# Mutating a nanobody against an MmcQ-like protein

The target was an MmcQ-like protein from Gammaproteobacteria: MEQVHLEHYLHNLKAAQQDYPFGPDVLVYKVMGKMFALLTKNEAGCSVNLKAQPSDVEVLVDEFMAISPGYHMNKRHWITVKLKGDVPAGMIENLAGQSYALVVSKLTKKLQLELDELAYIGKE

The starting nanobody, numbered sequentially along its chain, was: QVQLVESGGGLVQAGGSLRLSCAASRRLSNLRTVAWFRQAPGKEREFVAKIKWEDGSATYGDSVKGRFTISRDKGKNTVYLQMDSLKPEDTAVYYCAALVFYKEGGRENFTIYWGQGTQVTVSS

Predicted starting complex, target first:
Amino acid sequence: MEQVHLEHYLHNLKAAQQDYPFGPDVLVYKVMGKMFALLTKNEAGCSVNLKAQPSDVEVLVDEFMAISPGYHMNKRHWITVKLKGDVPAGMIENLAGQSYALVVSKLTKKLQLELDELAYIGKE
Amino acid sequence: QVQLVESGGGLVQAGGSLRLSCAASRRLSNLRTVAWFRQAPGKEREFVAKIKWEDGSATYGDSVKGRFTISRDKGKNTVYLQMDSLKPEDTAVYYCAALVFYKEGGRENFTIYWGQGTQVTVSS
């Protein structure tokens, strides 16, 4: 999967905000202030850290060589996906969408209501 | 909606055997991998065994290697977990999970289905 295609997908998630807190090689995607994706580019290639259900992490890591437990993150709740590898682009997008949904589900009720209302007034 | 159904759980004395089955509520196309997990009270969910649907190759968790055997019957679309030499430490709710690939809009994607679990109790 090409980095620009993943960036486009992540950018179009509802109320997603992109940031570069560690320079241009690390893109952080947040929803209502909570990170749901961390995109890293270096000489070894491009990878994305995504939140996942702990039980799913064990299935995914065992099934895909390009998926490993989250680098520099809670390994039970995060995966690292290499964009070039055995994970098809559609599956990377599915995993990214699941990460977003999981983070949204853990927001406070107040923030979830604010997020729902943003859908009718546009993305900021 | 697809549900995986586990069966064959129950009460057994230490040293005994049980055979668990996992089947979908309807047939699954493009089934990739079936895995068994277990969760004992107060513990995190633990990988037990997995089998690749196409070639039947199996992988086992260290705590069950040599005692448990995973197999599949393609004709019945069913996966089995034969549990021999059972110990009280094997007492848990056992869950099956199925990784299914599909295509959407010409792109490969996946879904993981989970069963509701079956209780296995091993008495001293």

The structures and effects described here were all predicted by a model, and none was checked by experiment.

## The binder's CDR3 loop

The first variant carried Asn109Trp in CDR3. The starting design served as the reference, and because it could not be placed reliably on the target, Asn109 had no assignable contacts. The predicted verdict was that the mutation destabilized binding. The variant had no dependable placement either, so contacts could not explain why the bulky indole did worse than the small amide.

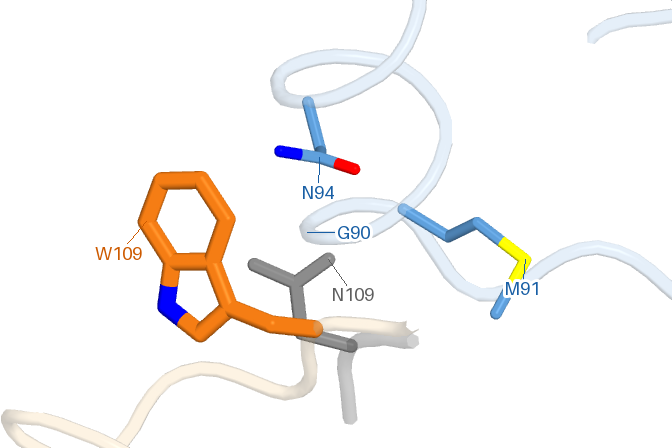
Asn109Trp is shown near target Gly90, Met91 and Asn94, with the old side chain in gray, the new one in orange and the target's residues in blue. Dashes in these pictures mark polar contacts in a single prediction; only those that persist from model to model count as bonds in the text.

Arg107Lys exchanged one positive side chain for another at a CDR3 position whose partners were likewise unknown. The mutant was expected to bind the target about as well as the reference did, and it was not kept. Its position on the target remained uncertain. Retaining the charge may have made the exchange harmless.

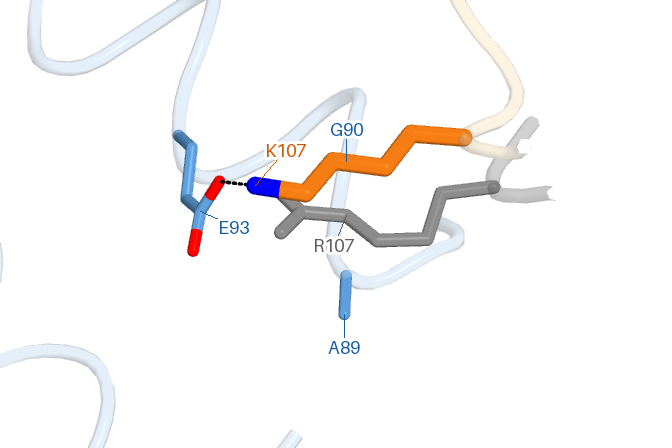
Arg107Lys is shown with target Ala89, Gly90 and Glu93.

Glu108Asp shortened the neighboring acidic residue, also without known contacts, by one methylene group. This variant was computed to be beneficial and became the reference. The nanobody now took up a well-defined position, with Asp108 resting against Pro88 in a target loop. Since the charge was unchanged, the gain probably came from a shorter, less flexible side chain fitting better beside the proline ring.

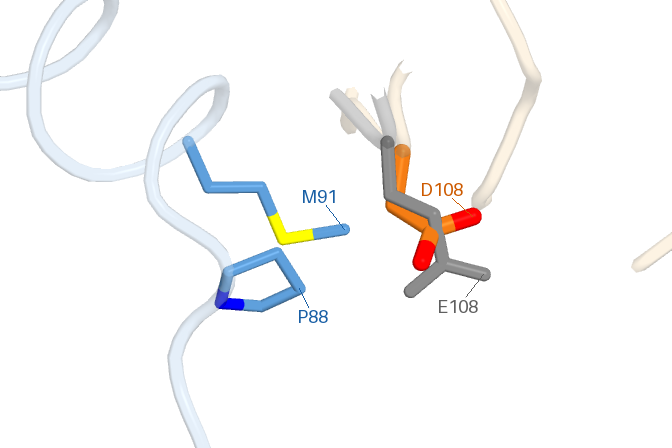
Glu108Asp is shown with target Pro88 and Met91.

## CDR1 and CDR3 side chains

Thr33Val, in CDR1, replaced a hydroxyl with a methyl group of similar size. The threonine had formed a hydrogen bond to target Glu63. Against the target, the variant was predicted to perform far worse than the reference. No reliable complex emerged, which suggested that in this particular sequence the hydrogen bond helped hold the nanobody in place.

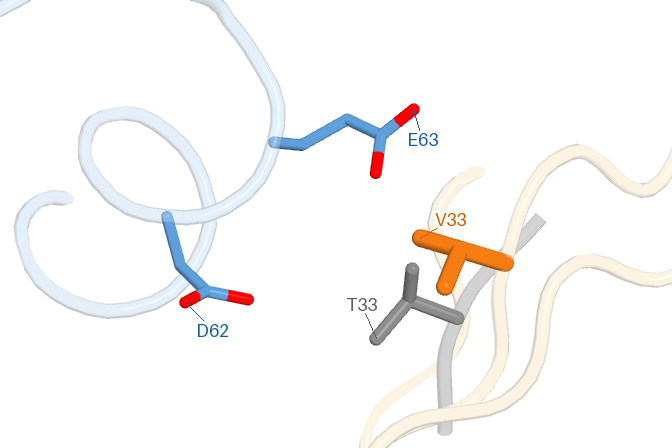
Thr33Val is shown with target Asp62 and Glu63.

Lys103Thr changed a CDR3 residue that made no persistent contact with the target. Predicted binding was diminished, and the binding mode became uncertain. No lost contact accounted for this, although removing a charge or introducing a β-branched residue might have altered the shape of the loop.

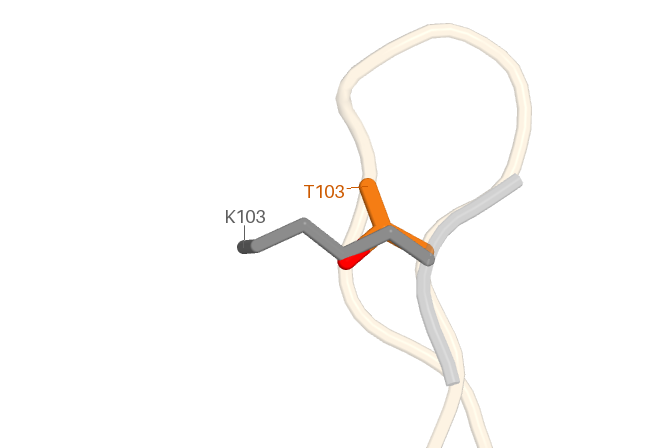
Lys103Thr is shown with no target residue near enough to be drawn.

Ile112Lys put a positive charge where a CDR3 isoleucine had lain against Asp56, Val59 and Leu60 of a target helix. When it was modeled, the complex was destabilized, and the nanobody no longer had a clear placement. A lysine might seem a natural partner for target Asp56, but Val59 and Leu60 made this patch largely nonpolar, and burying a charge there probably cost more than it returned.

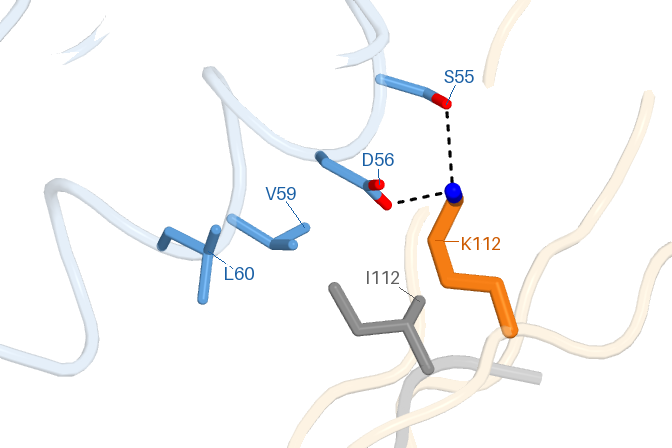
Ile112Lys is shown with target Ser55, Asp56, Val59 and Leu60.

Asp108Ile replaced the aspartate that touched target Pro88 with a branched hydrocarbon. The computed verdict was that this destabilized binding, so the Glu108Asp design remained the reference. The new residue's contacts could not be established. Although proline offers a nonpolar surface, the position seemed to need something isoleucine lacked, perhaps aspartate's charge or its ease in forming tight turns.

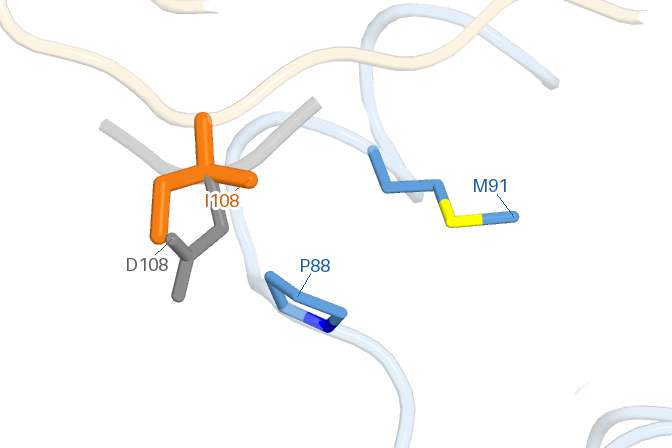
Asp108Ile is shown with target Pro88 and Met91.

## Around target Glu63, Phe64 and Pro88

The next variant combined Glu54Ser in CDR2 with Phe101Leu in CDR3. Glu54 had no lasting contact with the target, while Phe101 leaned on target Phe64 and Met91. The double mutant was expected to bind far more avidly than the reference, and both mutations were carried forward.

Ser54 also stayed clear of the target, and Leu101 kept only the contact with Phe64, but the surrounding interface shifted. Binder Thr33 now met target Val59, framework Phe37 met target Ser55, and binder Lys50 donated a hydrogen bond to the backbone of target Glu58. In exchange, binder Lys52 lost its salt bridge to target Glu63, binder Phe110 its backbone hydrogen bond to target Asn94, and binder Ile112 its contact with target Leu60. The smaller leucine may have let the nanobody settle differently against the helix, and removing Glu54 may have eased repulsion from an acidic surface. Neither mutation was tried alone, so neither could be given the credit.

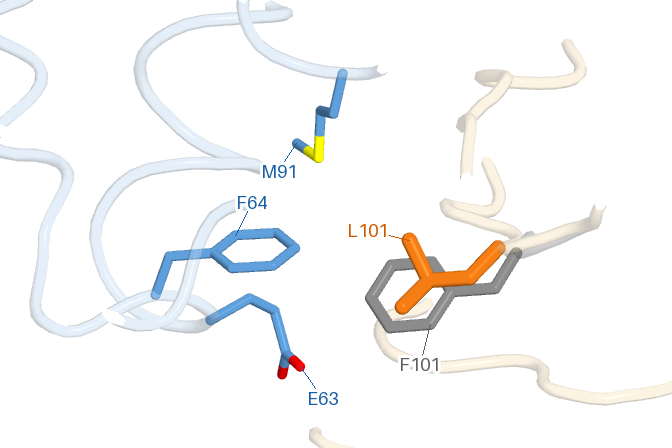
Phe101Leu is shown with target Glu63, Phe64 and Met91.

Arg32His and Asp108Gln were then introduced together. Arg32, in CDR1, had lain along target Glu63 and formed a salt bridge with it. Asp108 had touched target Pro88 and shared a main-chain hydrogen bond with target Met91. The pair was predicted to be strongly detrimental, leaving no trustworthy arrangement of the two proteins. Histidine is shorter than arginine and mostly uncharged, so it probably could not sustain the salt bridge, while glutamine restored the length of the original glutamate. Either change or both could have been responsible.

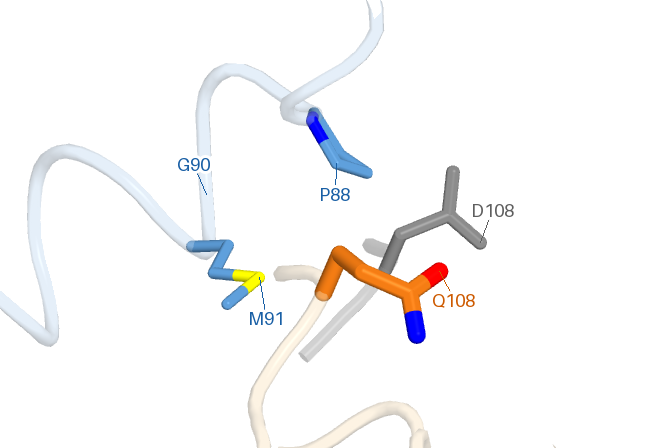
Asp108Gln is shown with target Pro88, Gly90 and Met91.

Leu99Met and Ile112Val altered two hydrophobic CDR3 residues. Leu99 had nestled among target Val59, Leu60 and Glu63, and Ile112 had covered target Asp56 and Val59. In the prediction, this variant performed far worse than the reference and found no definite seat on the target. Both replacements were still nonpolar, which suggested that shape mattered along this helix, although the variant did not separate their effects.

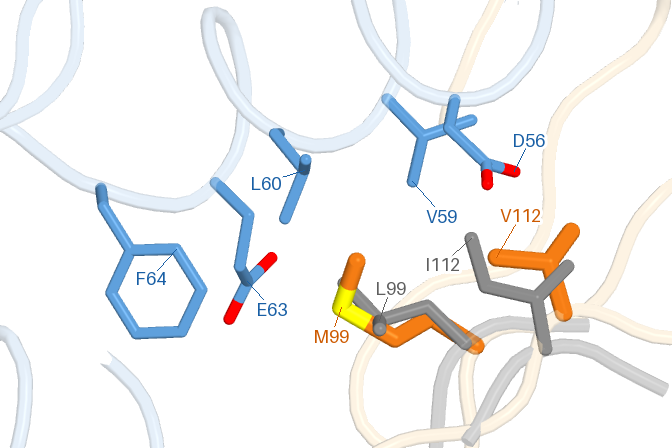
Leu99Met and Ile112Val are shown with target Asp56, Val59, Leu60, Glu63 and Phe64.

Thr33Val was tried again, now in the reference containing Ser54 and Leu101. Here the threonine touched target Val59 and Glu63 and was hydrogen bonded to the latter. Modeled binding was enhanced, and the variant became the reference. Val33 gave up the hydrogen bond but stayed against both residues. Elsewhere, binder Phe110 regained its backbone hydrogen bond to target Asn94 and lost contact with target Leu60.

A plausible explanation was that position 33 had acquired a nonpolar neighbor in target Val59, making a methyl group more useful than a hydroxyl. A mutation that had been very harmful in one background thus proved helpful after the interface had shifted.

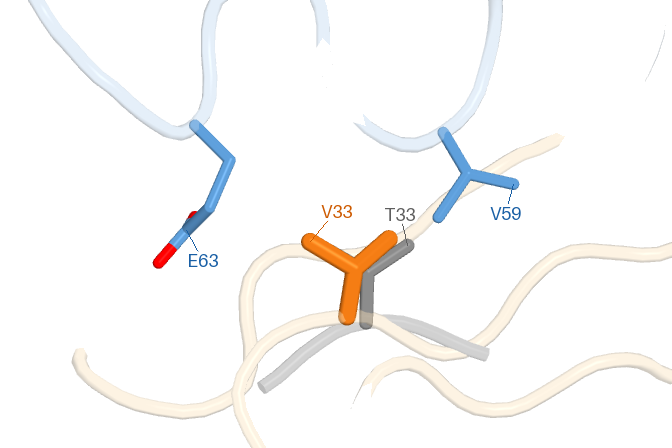
Thr33Val is shown with target Val59 and Glu63.

Leu99Asn was paired with Asp108Trp. The leucine had still been in contact with target Val59, Leu60 and Glu63, and the aspartate with target Pro88 and the backbone of Met91. When the pair was modeled, the complex was greatly destabilized and its geometry could not be resolved. Asparagine probably suited the nonpolar patch poorly, and tryptophan may have been too large for the space beside Pro88, but their shares of the loss were unknown.

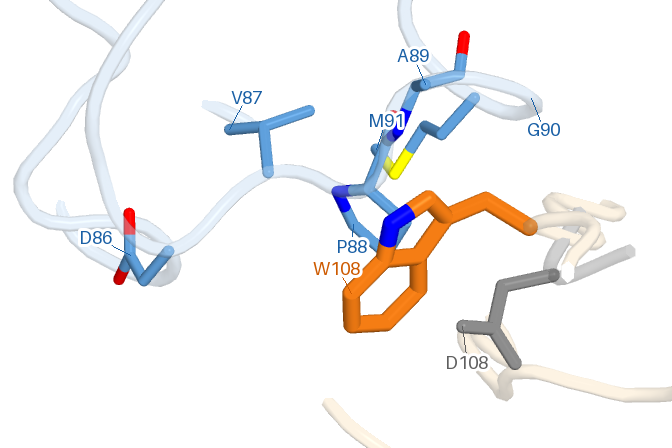
Asp108Trp is shown with the variant laid onto the earlier design's pose, beside target Asp86, Val87, Pro88, Ala89, Gly90 and Met91.

## The target's Val59 helix and adjoining loop

Val33Ala trimmed the CDR1 side chain that spanned target Val59 and Glu63. The predicted verdict was a destabilizing effect on binding. Ala33 reached only Glu63, and binder Arg32 traded its packing and salt bridge with that residue for a hydrogen bond to its backbone. Binder Lys50 lost its salt bridge to target Glu58, while coming against target Val59 and bonding to its backbone. Valine's bulk therefore seemed both to cover Val59 and to keep nearby charged pairs aligned.

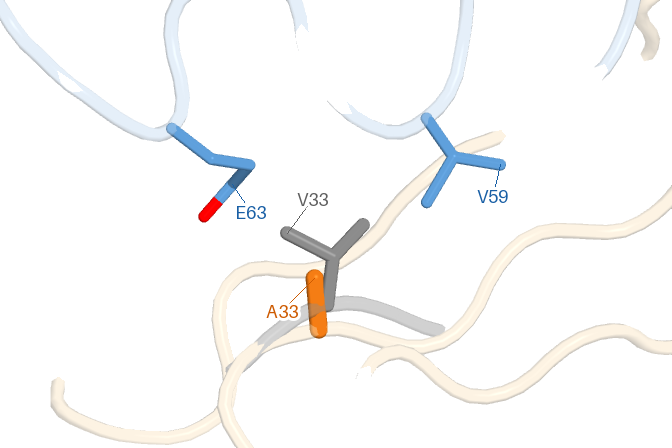
Val33Ala is shown with target Val59 and Glu63.

Ile112Val was next made alone, removing one carbon from the CDR3 residue that rested on target Asp56 and Val59. The mutant was expected to bind less avidly than the reference. Val112 only grazed those residues, and binder Phe110 gained a contact with target Gln98 but lost its backbone hydrogen bond to target Asn94. Together with the lysine variant, this suggested that position 112 needed both nonpolar character and isoleucine's reach.

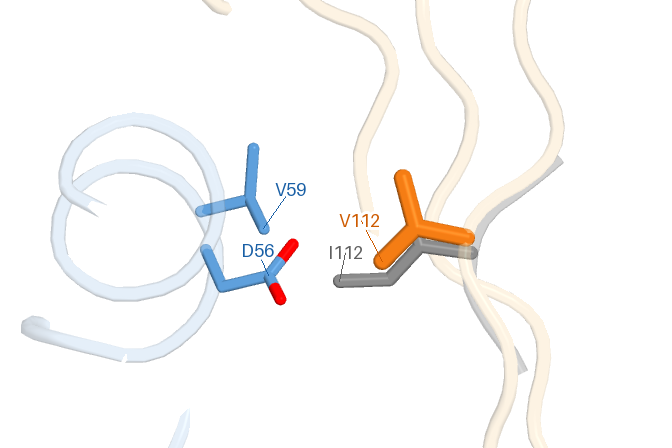
Ile112Val is shown with target Asp56 and Val59.

Ala35Met enlarged a CDR1 residue that had only brushed target Val59. The variant was computed to be detrimental. Met35 pressed against target Val59 and Asp62, binder Lys50 gained a salt bridge to target Glu63, and binder Leu99 and Ile112 reached target Phe64 and Leu60, respectively. However, framework Phe37 and Phe47 came away from target Ser55 and Glu58, and Lys50 lost its hydrogen bond to the Glu58 backbone. Methionine may have wedged the framework off the helix, at a cost that the new contacts did not repay.

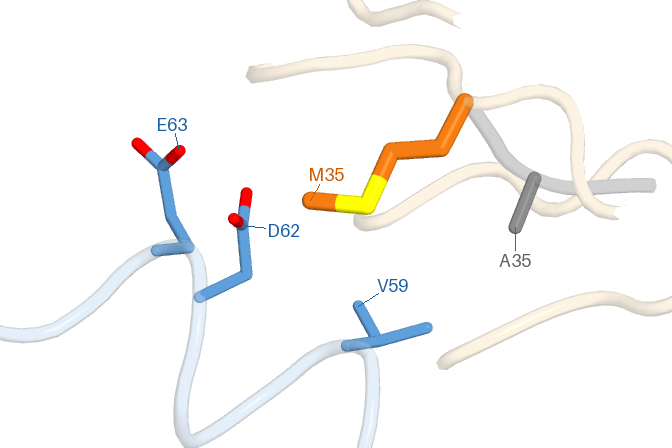
Ala35Met is shown with target Val59, Asp62 and Glu63.

Arg32Gly removed the CDR1 side chain that lay against target Glu63 and paired with its charge. The variant was predicted to perform far worse than the reference, and no credible binding mode remained. Loss of the salt bridge was a likely cause, consistent with the earlier variant containing His32, although glycine may also have loosened the loop.

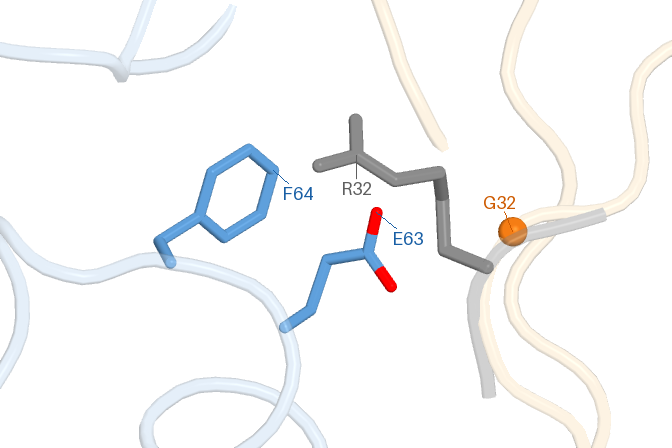
Arg32Gly is shown with target Glu63 and Phe64.

## The interface as a whole

The best design carried Thr33Val, Glu54Ser, Phe101Leu and Glu108Asp. It had a well-defined modeled interface and was predicted to bind far better than the starting nanobody.

Its sequence was: QVQLVESGGGLVQAGGSLRLSCAASRRLSNLRVVAWFRQAPGKEREFVAKIKWSDGSATYGDSVKGRFTISRDKGKNTVYLQMDSLKPEDTAVYYCAALVLYKEGGRDNFTIYWGQGTQVTVSS

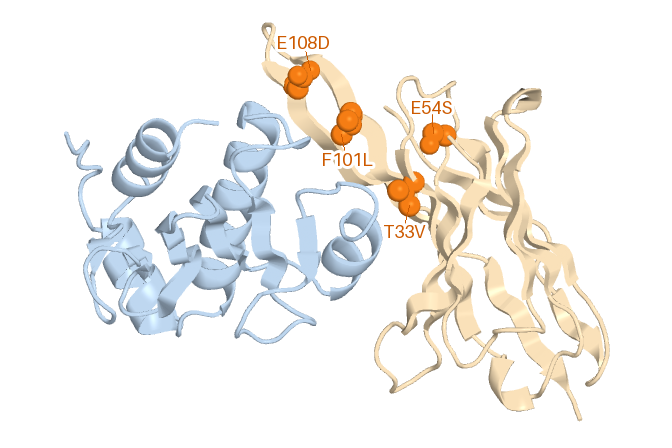
The whole final complex is shown with the target in pale blue, the binder in pale orange and the side chains that differ from the start as orange spheres.

The predictions favored closely fitted nonpolar side chains around target Val59, Leu60 and Phe64, supplied by binder Val33, Leu99, Leu101 and Ile112. Leu101 was favored as a pair with Ser54, and Val33 only once that pair was present. A small residue at binder position 35 appeared to let framework Phe37 and Phe47 meet the same helix, alongside Trp114.

For the target's acidic residues, the predictions favored long, positive partners, most clearly binder Arg32 against target Glu63. Binder Lys50 also paired with target Glu58 and Asp62, and binder Arg107 with target Glu93, while framework Glu44 met target Arg76. At target Pro88, the short Asp108 was preferred to every alternative tried. Next to it, binder Asn109 hydrogen bonded to target Asn94, and binder Phe110 lay across target Met91, Asn94 and Leu95.

The changes to avoid, according to the predictions, were removing the arginine at binder position 32, shrinking 33 or 112, placing a positive charge at 112, adding bulk at 35, 108 or 109, and putting threonine at 103. Replacing Leu99 was also disfavored, though it was only tried alongside other mutations.